A binder at this site had to fit a surface of mixed chemistry, where aromatic and small aliphatic side chains on strands, loops and a helix lay among charged groups and backbone amides. The problem was where to offer hydrocarbon and where to offer a polar partner. The target was a host attachment protein from Myxococcales bacterium FL481, or possibly one domain of it, and the binder was a helical miniprotein of 93 residues. All structures and binding outcomes described here were computed, and none came from an assay.

Target sequence: MKLGNTWILVADASRGRILLQRRDGAALERVFTADFRNPGLEPGPTRRQQHQQRRTGPHSAARRDRSQRHAHAEFARELAGTLDQATHAAALDHIVLVAPPALLGEIRTHMSSPARGRVCAELHKDYVRMTDRELTRRLGDVLYFAPRPAV

Starting binder: SEIRRRLSPEELAAYERIRAAYARLVRRAAGSPDLSWLTPARARFLRKYRELEAEIRRAGPDSPRARQRFVRTAQILLLGAMNQDEEAYLASR

Predicted starting complex, target first:
Amino acid sequence: MKLGNTWILVADASRGRILLQRRDGAALERVFTADFRNPGLEPGPTRRQQHQQRRTGPHSAARRDRSQRHAHAEFARELAGTLDQATHAAALDHIVLVAPPALLGEIRTHMSSPARGRVCAELHKDYVRMTDRELTRRLGDVLYFAPRPAV
Amino acid sequence: SEIRRRLSPEELAAYERIRAAYARLVRRAAGSPDLSWLTPARARFLRKYRELEAEIRRAGPDSPRARQRFVRTAQILLLGAMNQDEEAYLASR
Repeated sequence: MKLGNTWILVADASRGRILLQRRDGAALERVFTADFRNPGLEPGPTRRQQHQQRRTGPHSAARRDRSQRHAHAEFARELAGTLDQATHAAALDHIVLVAPPALLGEIRTHMSSPARGRVCAELHKDYVRMTDRELTRRLGDVLYFAPRPAV
Repeated sequence: SEIRRRLSPEELAAYERIRAAYARLVRRAAGSPDLSWLTPARARFLRKYRELEAEIRRAGPDSPRARQRFVRTAQILLLGAMNQDEEAYLASR
């Protein structure tokens, strides 16, 4: 792998964050101070839930499933768009994707061709709940000690 | 500016760092007749920063998503300028 700044996206259906490994750094650092949150999957009562007490039939389950798929796609689009912007701005050299299979597939679908070309590793795991220290340790062999091509 | 009043403490810290970087580049441009230091990434950052600030103002200063989008986009542009500077240094060795 060529030396460079690596951005690591760690996400699941409800949350995500992006970490940076600089070309000379061992520890991961946060790129953004605030996590990404999927507003379509936030729990809690709403006025719609109160007005929709009659939604106990089969149609309620189907509508809930369709709404979840929409929220997943919109969240994946937001994450992919952020990686596209960073690629266009030359802010990253490599991308690592860490997410459950369905979300990771959605993210790749929405990524631009240049951004997909920067992806050097994909981990089909939900590591969102790991601390940054635990993640640094878990990803150490993928990020720091991966073999680099001879030139 | 008005955008500072509506930022969370975390957003404010990021915004102030980005604005300071913008101000340094503007001062450097004003104080130098030679612009060879102005890399494509730095030029992109300078050009886009004012547009982003105006966009957030129009989107509504009470919009959490618009503020977050502004801070993230500006951070991305600044990181691009820093990364391009580092690449140029290493290539010159």

In the starting model, the binder's third helix laid R72, Q75 and I76 against target F32, and L79 against target W7. Binder N83, in the following loop, made hydrogen bonds, while E86 and E87 in the fourth helix paired with target R23. Each variant was made from, and compared with, the best design so far, called the reference. Mutations always refer to the binder.

The variant E86→L came out far ahead in the prediction and became the reference. The glutamate's salt bridge to target R23 gave way to leucine packing against target L3. The pose shifted, bringing binder L7 against target R23 and binder Q84 against target A90. A nonpolar side chain apparently suited this position better, perhaps because exposed ion pairs gain little over hydration.

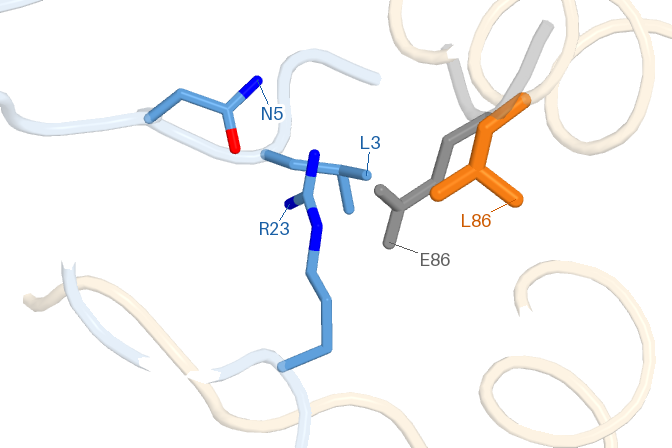
E86→L with target L3, N5 and R23; in the close-ups, the old side chain is gray, the new one orange and target residues blue. These views use one predicted model apiece and draw its polar contacts as dashes; some don't hold up in repeat predictions, and the text doesn't count them.

The combination R4→A, R6→E and Q68→E underperformed in silico. The arginines, in the binder's opening loop, had touched target G4, H94 and G25, and their replacements found no lasting partners. The new E68 lay near target E78, a likely repulsion, and the pose moved. The separate costs could not be distinguished.

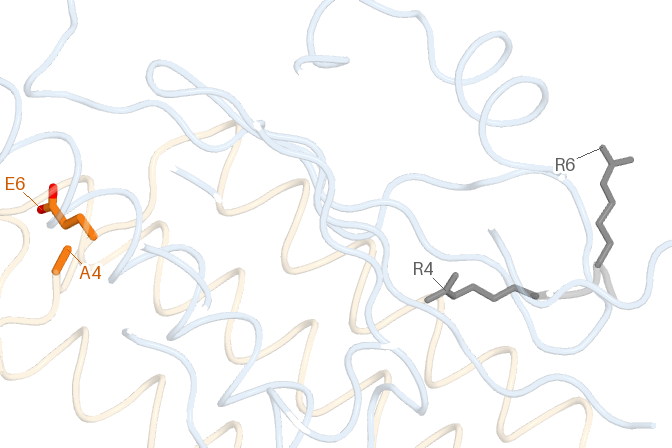
R4→A and R6→E, with the old binder superposed on the new pose and no target residue close enough to draw.

With V26→S and Q84→D, predicted binding was improved, and both were carried forward. Position 26, in the first helix, stayed clear of the target. Residue 84 exchanged packing on target A90 for a backbone hydrogen bond to target R23, and in the shifted pose binder N83 gained bonds to target N5 and D93. Aspartate may have favored a useful loop shape, although neither mutation was tested alone.

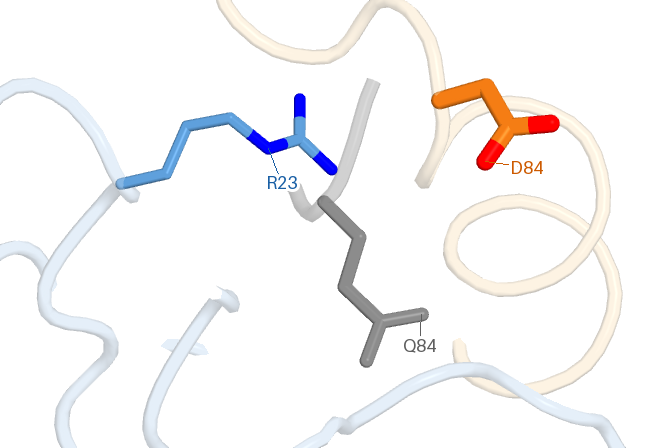
Q84→D with target R23, the old binder superposed on the new pose.

I76→L gave a much poorer predicted binder. Isoleucine had packed against target F32, Q85 and A86, whereas the leucine variant could not be placed reliably on the target. Since the two side chains are isomers, the result suggested that shape mattered here as well as hydrophobicity.

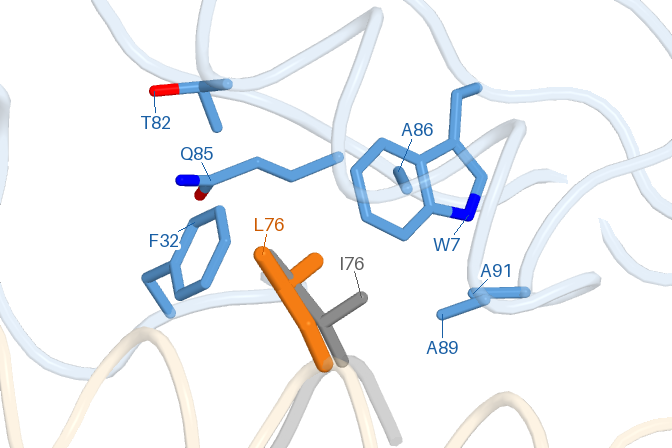
I76→L among target W7, F32, T82, Q85, A86, A89 and A91.

Pairing R44→A with D84→Q greatly reduced predicted binding. Alanine lost the contact that R44, in the second helix, had made with target A89. The restored glutamine returned to target A90 and gave up the backbone bond to target R23, while binder N83 lost its bonds to target N5. Either mutation could have contributed.

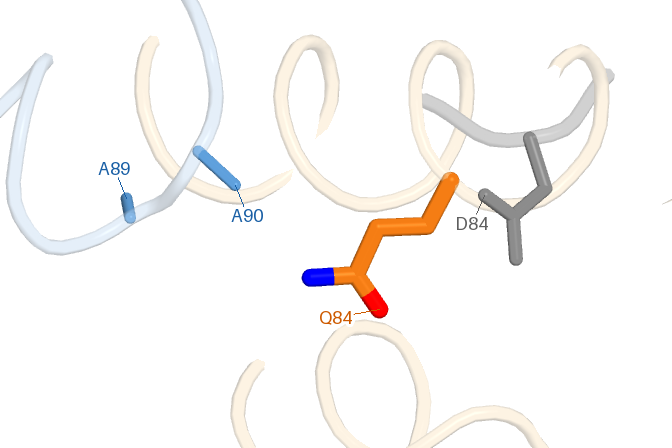
D84→Q with target A89 and A90, the old binder superposed on the new pose.

R44→S alone came out behind in the prediction. Serine made no steady contact with target A89, and the bond from binder D84 to target R23 also disappeared. The long arginine side chain probably supplied reach and packing that a small residue could not.

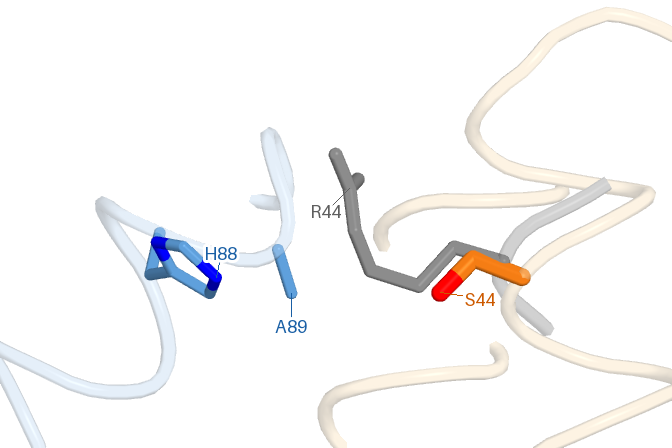
R44→S beside target H88 and A89.

Predicted binding was essentially unchanged by I76→M with L86→M, and the reference stood. M76 kept the isoleucine's partners and reached target W7, although binder L79 lost that ring. L86 had by then settled on target L20 and R22, and M86 kept both while adding target N5. Flexible methionine may have adapted at position 76 where leucine could not.

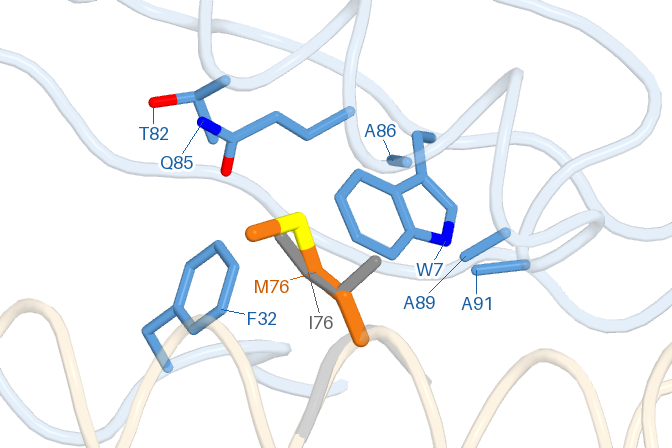
I76→M among target W7, F32, T82, Q85, A86, A89 and A91.

E87→S made no appreciable difference in silico and was not retained. It replaced a like-charge approach to target D24 with a hydrogen bond to that residue. The contacts looked more favorable, so they did not explain the lack of gain.

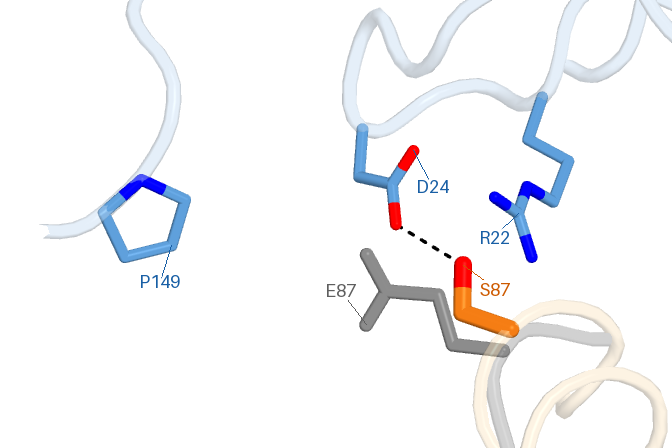
E87→S near target R22, D24 and P149.

The variant carrying E10→S and N83→E fell far behind in the prediction. Position 10, in the first helix, only grazed target T33 before and after. N83 had bonded to target N5, R23 and D93, but glutamate merely brushed target A90. This was the likelier cause, since a carboxylate cannot donate hydrogen bonds as an amide does and would be repelled by target D93.

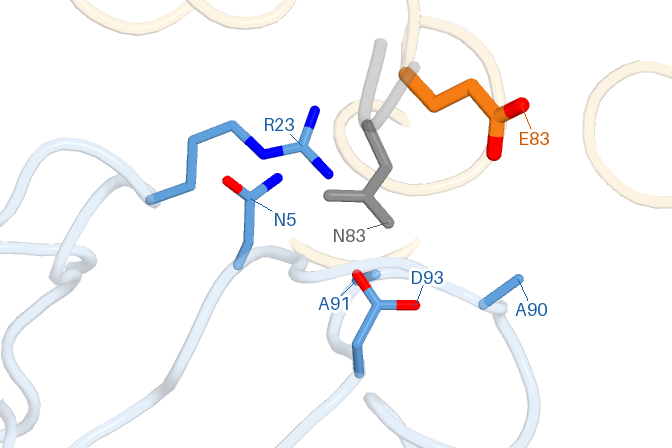
N83→E with target N5, R23, A90, A91 and D93.

R72→F underperformed by a wide margin in silico. Arginine had packed on target F32 and F36, hydrogen-bonded to the backbone of target A34 and D35, and formed a salt bridge with target E78. Phenylalanine kept the packing but none of the polar interactions, and binder N83 lost bonds as the pose shifted. Aromatic contact evidently could not replace the guanidinium group.

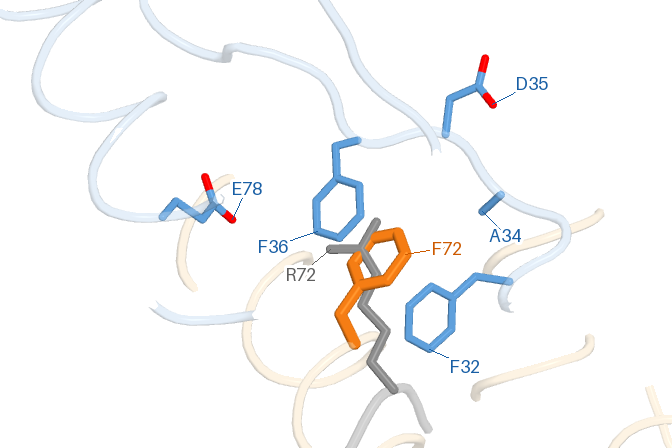
R72→F with target F32, A34, D35, F36 and E78.

Together, R44→A, D85→F and L90→Y made a much poorer predicted binder. Position 44 again lost target A89, the loop residue F85 found no stable partner, and residue 90, in the fourth helix, moved from target R22 to L3. Binder N83 and D84 also lost hydrogen bonds. New contacts elsewhere apparently did not compensate.

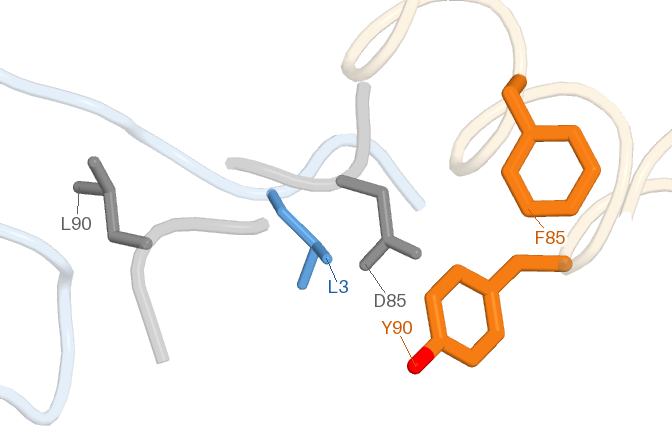
L90→Y and D85→F with target L3, the old binder superposed on the new pose.

Predicted binding dropped sharply with E10→T, N83→Y and E87→R. The new contacts looked plausible: T10 packed on target T33, Y83 bonded to target N5 and D93, and R87 formed a salt bridge with target D93. However, binder L86 left target L20 and R22, and binder D84 lost its backbone bond. The larger residues may have gained their contacts at their neighbors' expense.

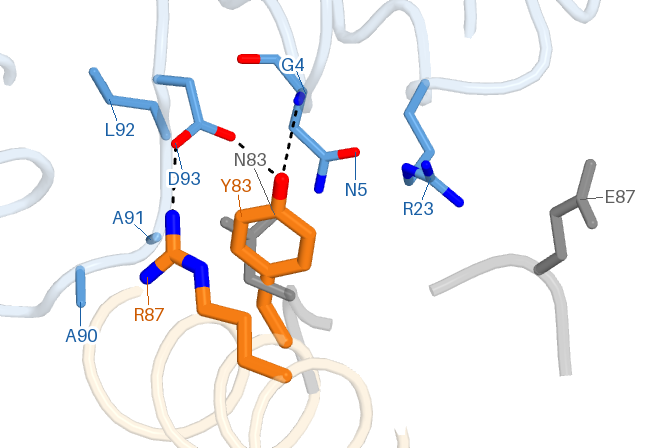
N83→Y and E87→R with target G4, N5, R23, A90, A91, L92 and D93.

R72→M came out far behind in the prediction, and no dependable binding pose emerged. Methionine offers a long, flexible chain, but lacks the charge and hydrogen-bond donors that arginine had presented to target E78 and the nearby backbone. Their absence was the probable cause.

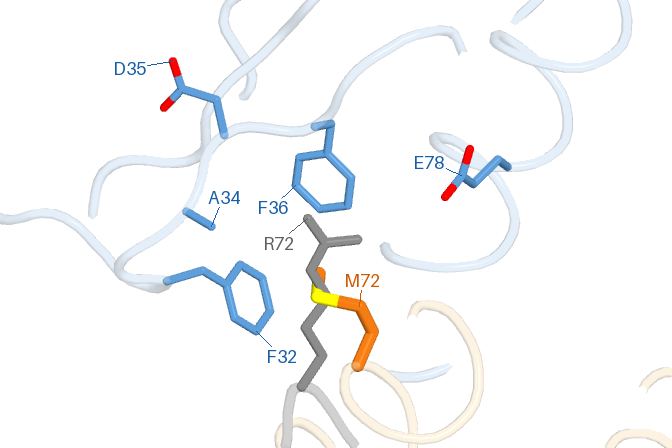
R72→M with target F32, A34, D35, F36 and E78.

The set R72→L, Q75→N and L90→I also strongly underperformed in silico. L72 retained only the packing on target F32. Q75 had bonded to the backbone of target V31 and packed on target F32, but the shorter asparagine scarcely reached either. I90 stayed on target R22. Losing R72 could have been enough, so the cost of shortening Q75 remained uncertain.

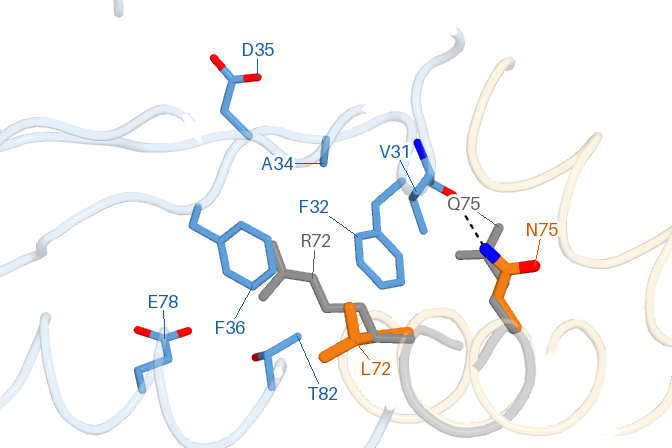
R72→L and Q75→N with target V31, F32, A34, D35, F36, E78 and T82.

With E10→L, R72→Y and E87→R, predicted binding was greatly reduced. The pose was too uncertain for new contacts to be assigned. Tyrosine can donate a hydrogen bond but cannot reproduce the salt bridge to target E78, so the result fitted the other replacements of R72 without isolating that mutation.

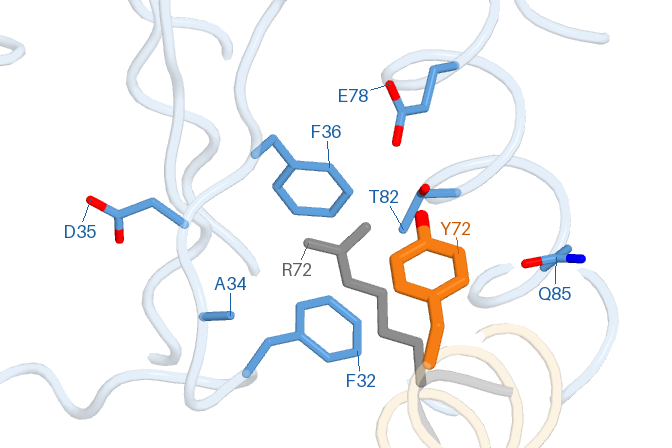
R72→Y with target F32, A34, D35, F36, E78, T82 and Q85, the variant superposed on the earlier design's pose.

The variant with L35→P, R47→E and E87→D was a better predicted binder and became the reference. Positions 35, in a loop, and 47, in the second helix, had no steady target contact before or after. The shorter acid at 87 traded the unfavorable approach to target D24 for a salt bridge with target R22. Binder R44 gained a bond to the backbone of target A89, although binder R72 and D84 each gave up a hydrogen bond. The salt bridge was a plausible source of the gain, but indirect effects of the other mutations could not be excluded.

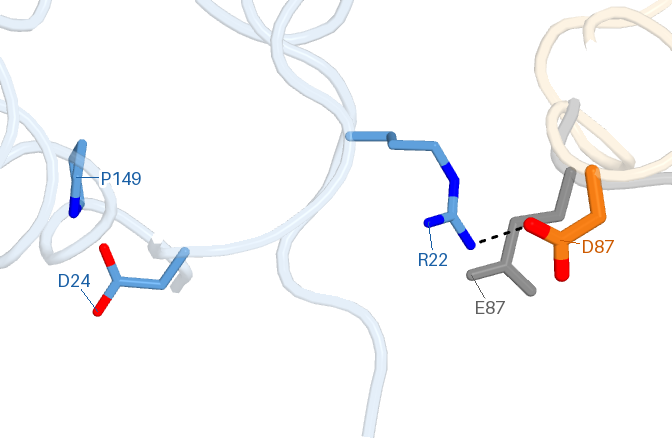
E87→D near target R22, D24 and P149.

This last reference was the best design overall. It carried V26→S, L35→P, R47→E, Q84→D, E86→L and E87→D, had a confidently modelled interface, and came out far ahead of the starting binder in the prediction.

Final binder: SEIRRRLSPEELAAYERIRAAYARLSRRAAGSPDPSWLTPARARFLEKYRELEAEIRRAGPDSPRARQRFVRTAQILLLGAMNDDLDAYLASR

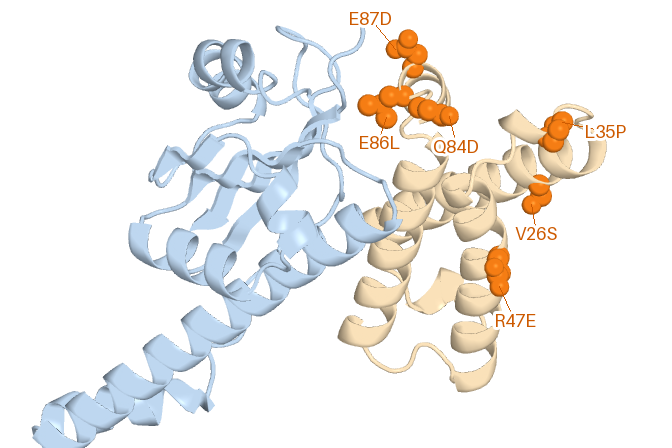
The final complex, with the target pale blue, the binder pale orange and side chains that differ from the start as orange spheres.

The predictions favored a binder with arginine at 72, combining packing on target F32 and F36 with polar bonds to target D35 and E78. Beside it, they favored isoleucine at 76, with methionine apparently tolerated, while binder Q75 and L79 covered target V31, F32 and W7. Position 44 needed reach toward target A89, and position 86 preferred a nonpolar chain, finally seated on target L20 and R22. Evidence from combined mutations supported asparagine at 83 for target N5 and D93, aspartate at 84, and aspartate at 87 facing target R22. The choices to avoid were uncharged replacements at 72, leucine at 76, small residues at 44 and, less certainly, glutamate or tyrosine at 83.